The target is a ModE family transcriptional regulator from Spirochaetales.

Target sequence: MDLKLKIYFVDEEGEKFMGAGVLWLLEGIRRHGSIRKAAKEMNLSYAKAHMMMRRLEESLGRQVLSRRKGGEAREGAVLTEYGEGFVETYLTFENEIKHFSKGSFAKFVARMDERFPE

Starting nanobody, numbered sequentially: QVQLQESGGGLVQAGGSLRLSCTTSGLDDDFYAISWFRQAPGEEREFVGAIQSQGTRTDYADSVKGRFTISRDNAKNTFYLQMNSLKTEDTAVYYCAAIDSYYYTDASYQDYWGQGTQVTVSS

The two are predicted to dock like this:
Amino acid sequence: MDLKLKIYFVDEEGEKFMGAGVLWLLEGIRRHGSIRKAAKEMNLSYAKAHMMMRRLEESLGRQVLSRRKGGEAREGAVLTEYGEGFVETYLTFENEIKHFSKGSFAKFVARMDERFPE
Amino acid sequence: QVQLQESGGGLVQAGGSLRLSCTTSGLDDDFYAISWFRQAPGEEREFVGAIQSQGTRTDYADSVKGRFTISRDNAKNTFYLQMNSLKTEDTAVYYCAAIDSYYYTDASYQDYWGQGTQVTVSS
Repeated sequence: MDLKLKIYFVDEEGEKFMGAGVLWLLEGIRRHGSIRKAAKEMNLSYAKAHMMMRRLEESLGRQVLSRRKGGEAREGAVLTEYGEGFVETYLTFENEIKHFSKGSFAKFVARMDERFPE
Repeated sequence: QVQLQESGGGLVQAGGSLRLSCTTSGLDDDFYAISWFRQAPGEEREFVGAIQSQGTRTDYADSVKGRFTISRDNAKNTFYLQMNSLKTEDTAVYYCAAIDSYYYTDASYQDYWGQGTQVTVSS
């Protein structure tokens, strides 16, 4: 018996706006300086990647990306200070939840074995 | 139901090569890291390398960079670990694993594990 968790954020309408896919995309944008290149690396269309970023920013009420200045590509993008902080905080949060859940699940199994030892 | 199955392990001489396969089934459309870990007797599971399940992003532990390569065959839902220039310290049980998180290097957080395949590198 194993525990499986899926972690994602939803807005007030219950629509997902943050999860593993969005995080992979943000990390790709950080590495490439480009939404288009990050999307290609993930096998996503540019339109879908752009929509994912728009939904994230709308749901947070803050800009996560800004135009890359002085870059070689006109469509360059970088994470804002807020975007960098959001990624770091999300990773910490996700790690805490997964760590806690592993310990909590082990206790559940142990308590069931204790109550029903045969 | 998600299943991961390793194959391709065996005995190989130091300096040789071996390719491991991980066949996946039951993964949903989410974004996973498909990772290889290894465990020598009496040791903890150690991260070897990973590939993003739907893309081309790879990452490797420093101890295997330049010698090991991860790839995939989308038509077969299969991920490969190509191991070149093998050393006796590469001897271990090799596992594939999957997680829908960026914390793919931590053995403690993997969502799914294969059964493992033994690799033995003789001198």

All structures here are computed rather than measured, so every effect on binding is a prediction.

Problem: How does the starting nanobody, our first baseline, respond to D30S+G55E+Y102F, one substitution in each binding loop (CDR)?

Solution: Predicted binding is greatly reduced, and no reliable pose emerges. In the baseline, D30 forms a salt bridge with target K6, Y102 rests against target L23, W24, E27 and L91, and G55 grazes target E41. Losing the bridge or bringing two acids together could be responsible.

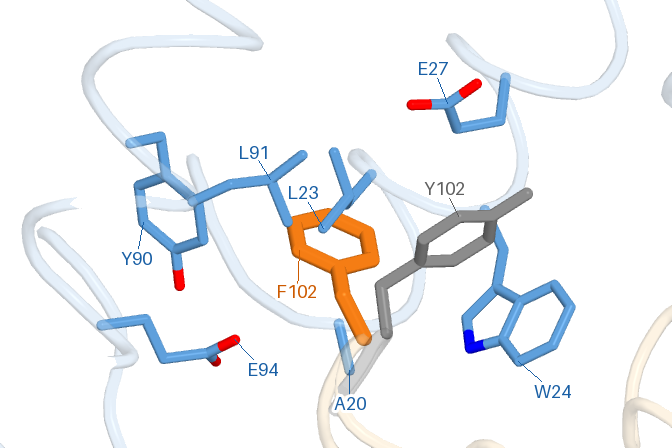
Y102F overlaid on the baseline pose near target L23, W24, E27 and L91, with the old side chain gray, the new orange and target residues blue. Only one of the repeated predictions is pictured each time, with dashes for its possible hydrogen bonds; the description keeps to bonds found in a majority of the models.

Problem: What does I99S+S108Q do in CDR3?

Solution: It ranks far worse and cannot be placed confidently. Serine may be too small to replace I99 against target K98, while glutamine may disturb the backbone hydrogen bond from S108 to target K102.

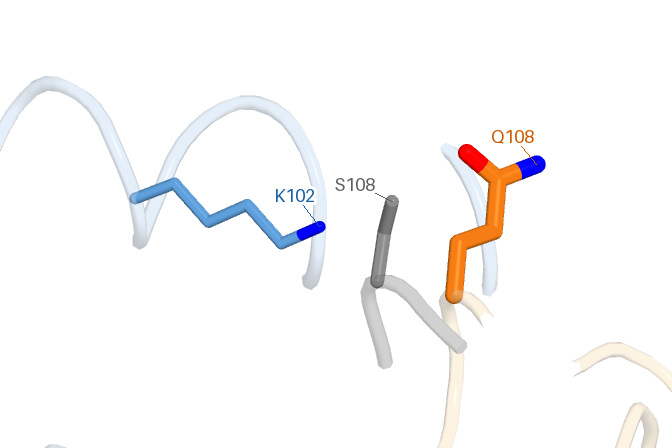
S108Q beside target K102.

Problem: How does Q52I+Q54N+I99Y, spanning CDR2 and CDR3, fare?

Solution: It underperforms badly in silico, with no dependable pose. Baseline Q52 lies against target W24 and I99 against target K98, and the new shapes may fit these spots poorly.

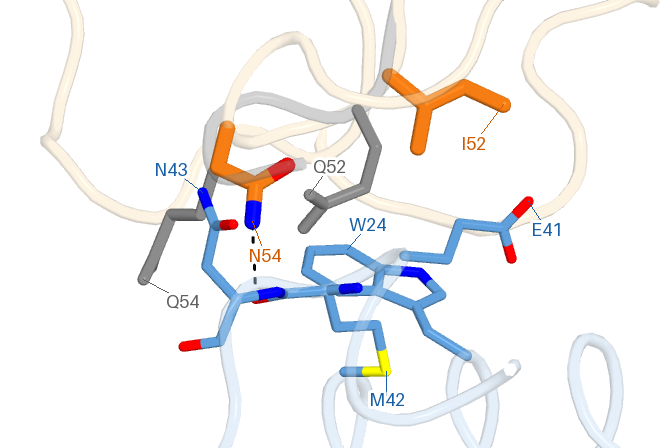
Q52I+Q54N near target W24, E41, M42 and N43.

Problem: What follows from Q54M+T56S in CDR2?

Solution: Predicted binding is sharply reduced, and the pose is uncertain. Q54 only brushes the target, and T56 bonds to target E41 through backbone atoms that serine also has, so the contacts leave this unexplained.

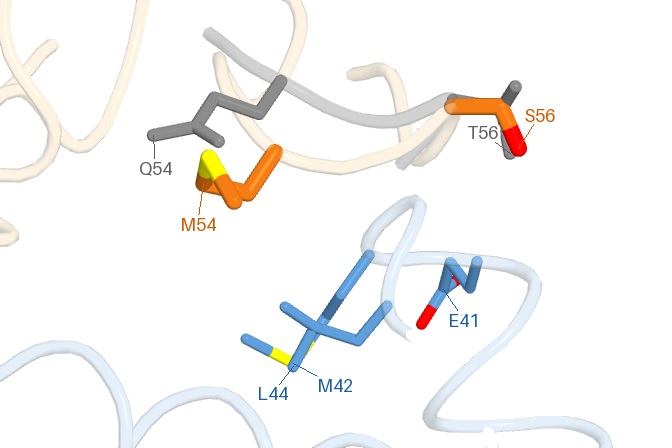
Q54M+T56S near target E41, M42 and L44.

Problem: Where does D30F+F31I+Y109D, in CDR1 and CDR3, rank?

Solution: Far worse, without a convincing pose. It removes an acid paired with target K6 and two rings: F31 against target G21, M42 and L44, and Y109 against target N95, K98 and H99. Any of these losses could matter.

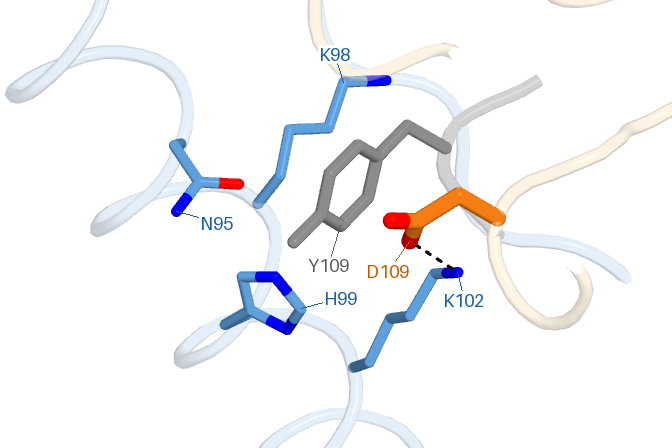
Y109D near target N95, K98, H99 and K102.

Problem: What happens with Y32M+R57Y in CDR1 and CDR2?

Solution: Predicted binding is greatly improved, making this the baseline. Y32 hardly reached the target, whereas flexible M32 settles against target A20, G21 and W24. Y57 keeps the arginine's contacts with target W24, R31 and E41 without holding a positive charge beside R31. Added packing, relieved repulsion or both probably outweigh the loss of some F31 contacts and of D100's bridge to target K4.

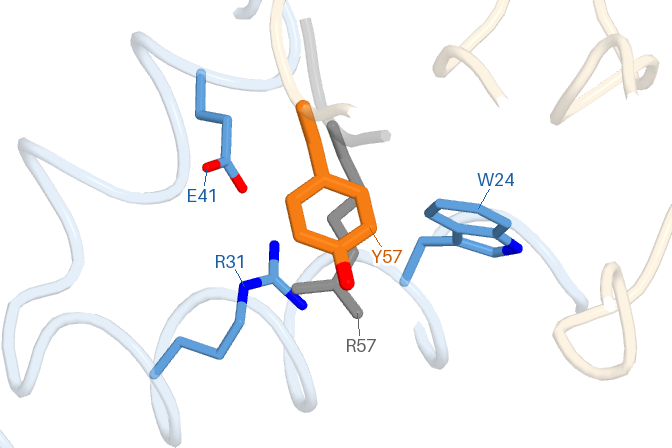
R57Y among target W24, R31 and E41.

Problem: How does adding charges to CDR2 and CDR3 with Q52E+S101K+Y103R play out?

Solution: The variant ranks far worse and finds no reliable pose. Baseline Q52 and S101 both touch target W24, and Y103 leans on target L91 and N95. Burying charges on this partly hydrophobic surface is probably costly.

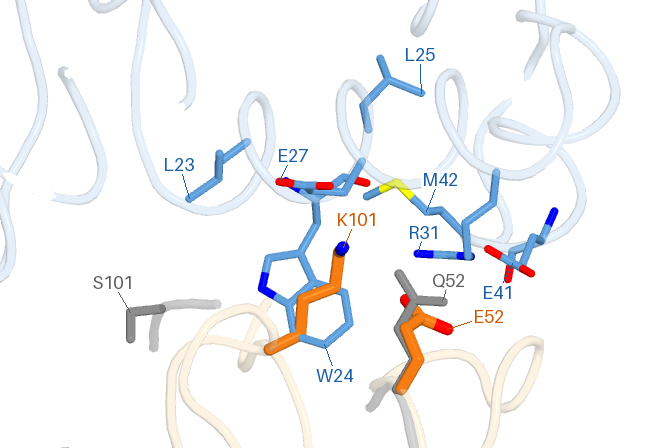
Q52E+S101K overlaid on the baseline pose near target W24, E27, E41 and M42.

Problem: What about Q54R+Y102I+Y103I+Y104R in the same loops?

Solution: It outperforms the baseline in silico and replaces it. R54 reaches target W24 and hydrogen-bonds to the backbone of target M42 and N43. I102 preserves the packing on target L23, W24, E27 and L91, though a hydrogen bond to target R31 goes. I103 and R104 make little contact. The pose also shifts and M32 loses its packing, so no one substitution can take the credit.

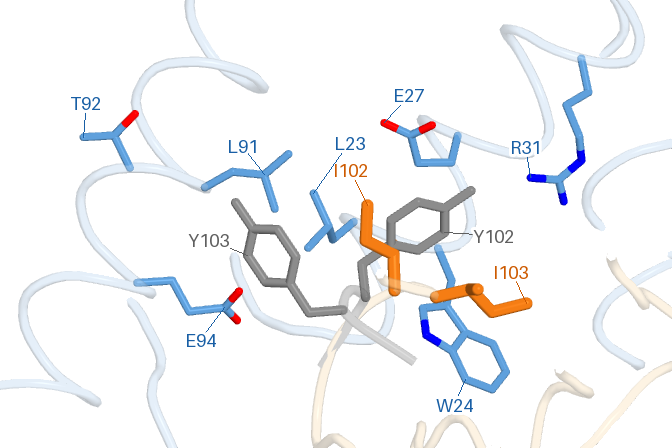
Y102I+Y103I near target L23, W24, E27 and L91.

Problem: What does M32Y+I102K+R104Y, which restores two starting tyrosines, do?

Solution: Predicted binding is much reduced. Y104 regains target W24, but K102 loses it and brings a charge beside target L23 and L91, which probably prefer isoleucine. D100 also trades its bridge to target K6 for one to target K98.

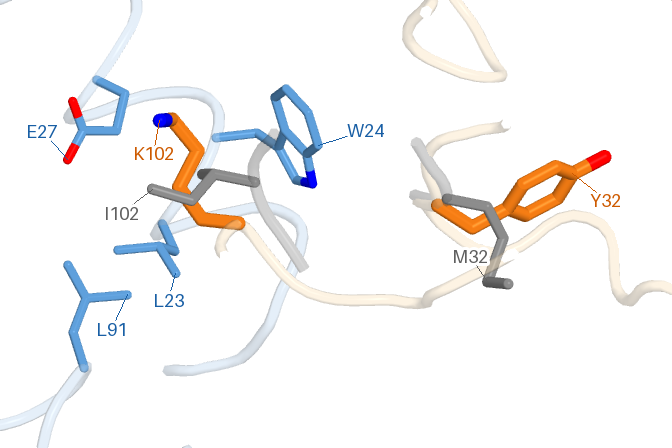
M32Y+I102K near target L23, W24, E27 and L91.

Problem: How does F31Y+Y109L+Y112R, in CDR1 and CDR3, compare?

Solution: It ranks better and becomes the baseline. Y31 still covers target G21, W24 and M42, L109 touches target H99 as well as N95, and R112 forms a salt bridge with target D2 where tyrosine made little contact. R104 now pairs with target E94, although R54 loses its hydrogen bonds. The new charge pairs plausibly contribute.

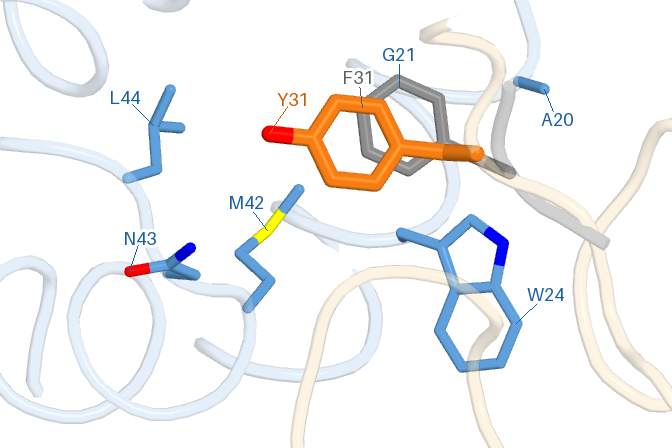
F31Y near target A20, G21, W24 and M42.

Problem: What is the effect of R104Y+S108G in CDR3?

Solution: Predicted binding is reduced. Y104 meets target W24 but gives up the bridge to target E94 and a hydrogen bond to target N95, while G108 loses the serine's bond to target H99. Y31 loses its packing too. The new contacts apparently fail to compensate.

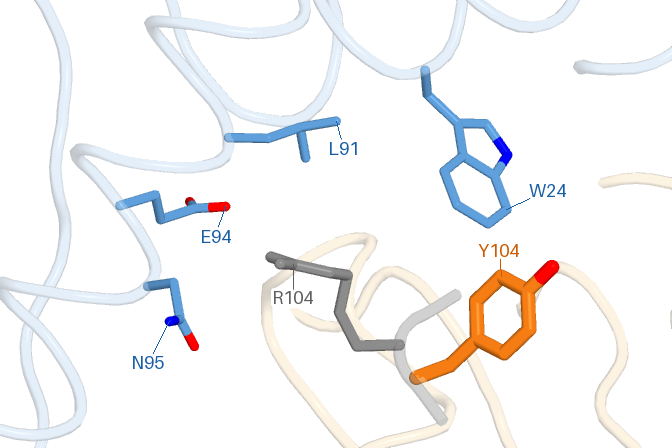
R104Y near target W24, L91, E94 and N95.

Problem: How does D28E+D100R+I103P fare across CDR1 and CDR3?

Solution: It underperforms heavily in silico. E28 gains a bridge to target K4, and P103 stays against target W24. However, R100 loses the aspartate's bridge to target K6 and sits close to target K4, where repulsion is a likely penalty.

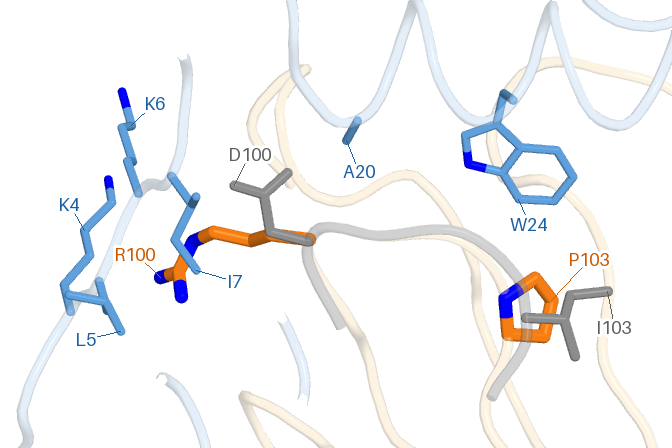
D100R+I103P near target K4, K6 and W24.

Problem: Where does R54G+D100N+D111E, in CDR2 and CDR3, land?

Solution: It ranks far worse. G54 makes a backbone hydrogen bond to target N43, and E111 keeps the bridge to target K98. Neutral N100 exchanges the bridge to target K6 for a backbone hydrogen bond to target K98, suggesting that its charge matters, though lost contacts at Q52, S101 and I102 may also count.

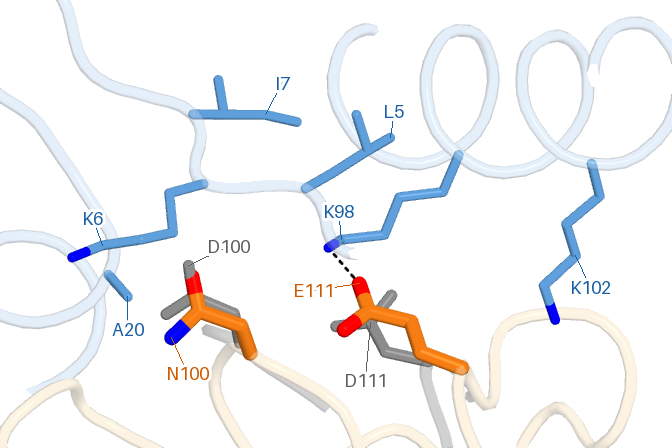
D100N+D111E near target K6, K98 and K102.

Problem: What comes of D28E+Q52R in CDR1 and CDR2?

Solution: Predicted binding is strongly reduced. E28, like the aspartate, only skims target K4. R52 gains a bridge to target E41 but leaves target M42 and approaches the positive target R31, while T56 loses a hydrogen bond to target E41. A new salt bridge may not repay the disruption around it.

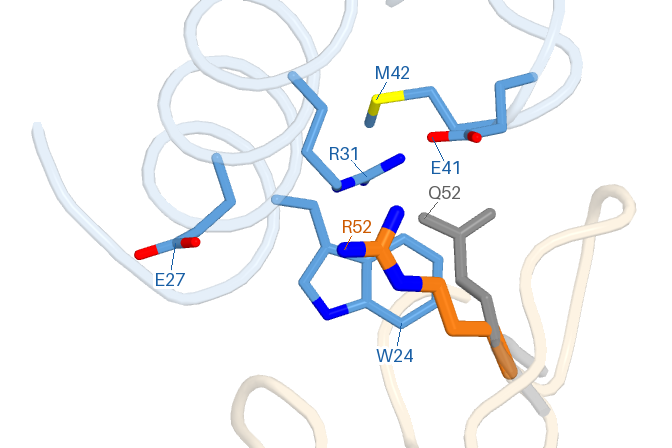
Q52R among target W24, R31, E41 and M42.

Problem: How does Y31D+M32T+T56Y+R112K, touching all three loops, perform?

Solution: It underperforms by a wide margin in silico. Y56 keeps one backbone bond to target E41, K112 still pairs with target D2, and T32 makes no lasting contact. D31 touches only target A20, so losing the ring that covered target G21, W24 and M42 is a plausible cause.

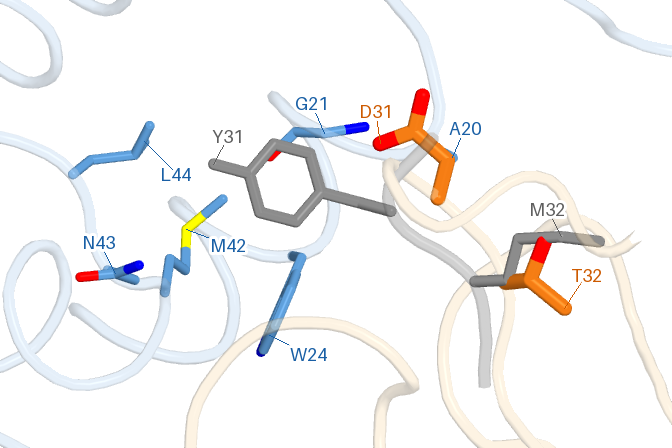
Y31D+M32T near target A20, G21, W24 and M42.

Problem: What does D30Y+D100N+I102V do in CDR1 and CDR3?

Solution: Predicted binding is greatly reduced. Y30 and N100 both hydrogen-bond to the backbone of target L5, but both bridges to target K6 disappear, and the shorter V102 no longer reaches target L91. Neutral contacts seem a poor replacement for the acids.

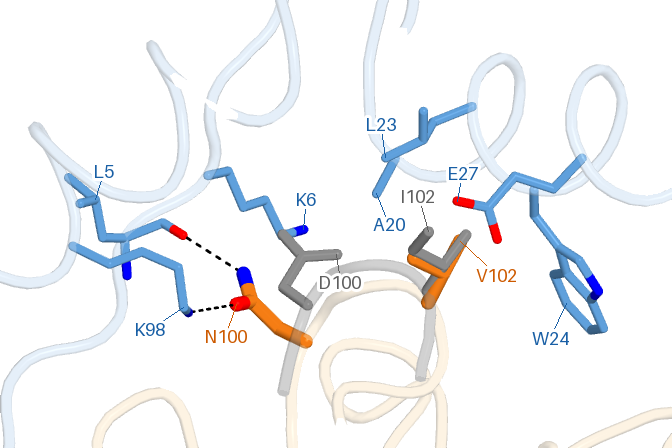
D100N+I102V near target L5, K6, L23, W24 and K98.

Problem: How does M32Y+R104Y+L109D+R112Y, again in CDR1 and CDR3, rank?

Solution: Far worse, with no trustworthy pose. It removes the arginines paired with target E94 and D2 and puts an acid where L109 lies against target N95 and H99, probably loosening several CDR3 anchors together.

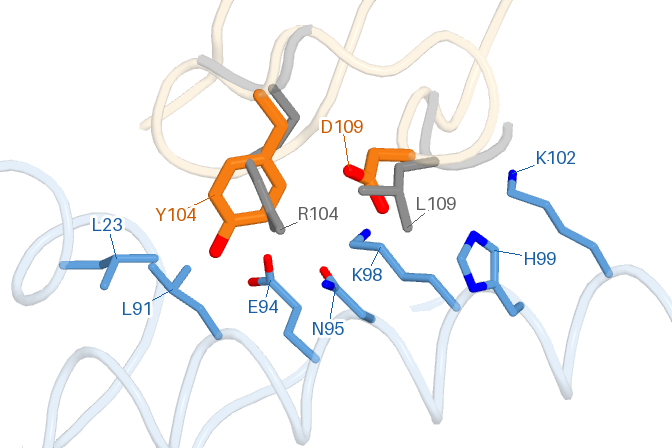
R104Y+L109D overlaid on the baseline pose near target E94, N95 and H99.

The best design overall carries F31Y+Y32M+Q54R+R57Y+Y102I+Y103I+Y104R+Y109L+Y112R. It ranks far better than the start, and its interface is predicted with confidence.

Final sequence: QVQLQESGGGLVQAGGSLRLSCTTSGLDDDYMAISWFRQAPGEEREFVGAIQSRGTYTDYADSVKGRFTISRDNAKNTFYLQMNSLKTEDTAVYYCAAIDSIIRTDASLQDRWGQGTQVTVSS

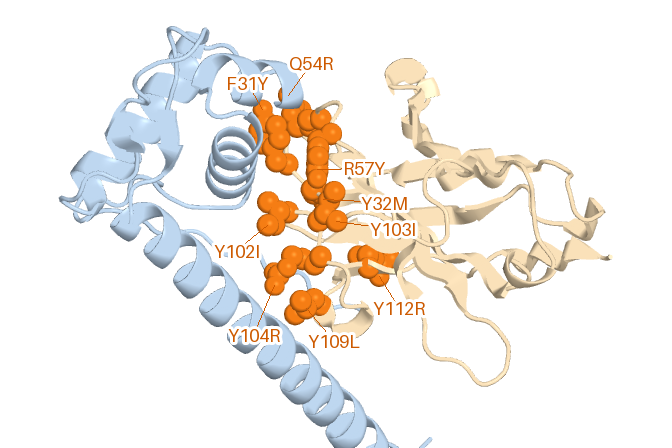
The final complex, with the target pale blue, the binder pale orange and side chains that differ from the start as orange spheres.

Because substitutions always come in groups, preferences at single positions are inferences. The predictions favor uncharged side chains around target W24: an aromatic at binder position 31, small A33, glutamine at 52, and hydrophobic I102 and I103. Nearby, they favor T56 bonding to the backbone of target E41 and a neutral ring at 57 beside target R31.

Around this core they favor complementary charges: binder D30 and D100 for target K6, D111 for target K98, R104 for target E94, and R112 for target D2. Binder S108 and L109 supply a hydrogen bond and compact packing at target H99.

They disfavor removing the acids at binder positions 30 and 100, adding charge at 31, 52, 101, 102 or 109, and placing arginine close to target K4 or R31.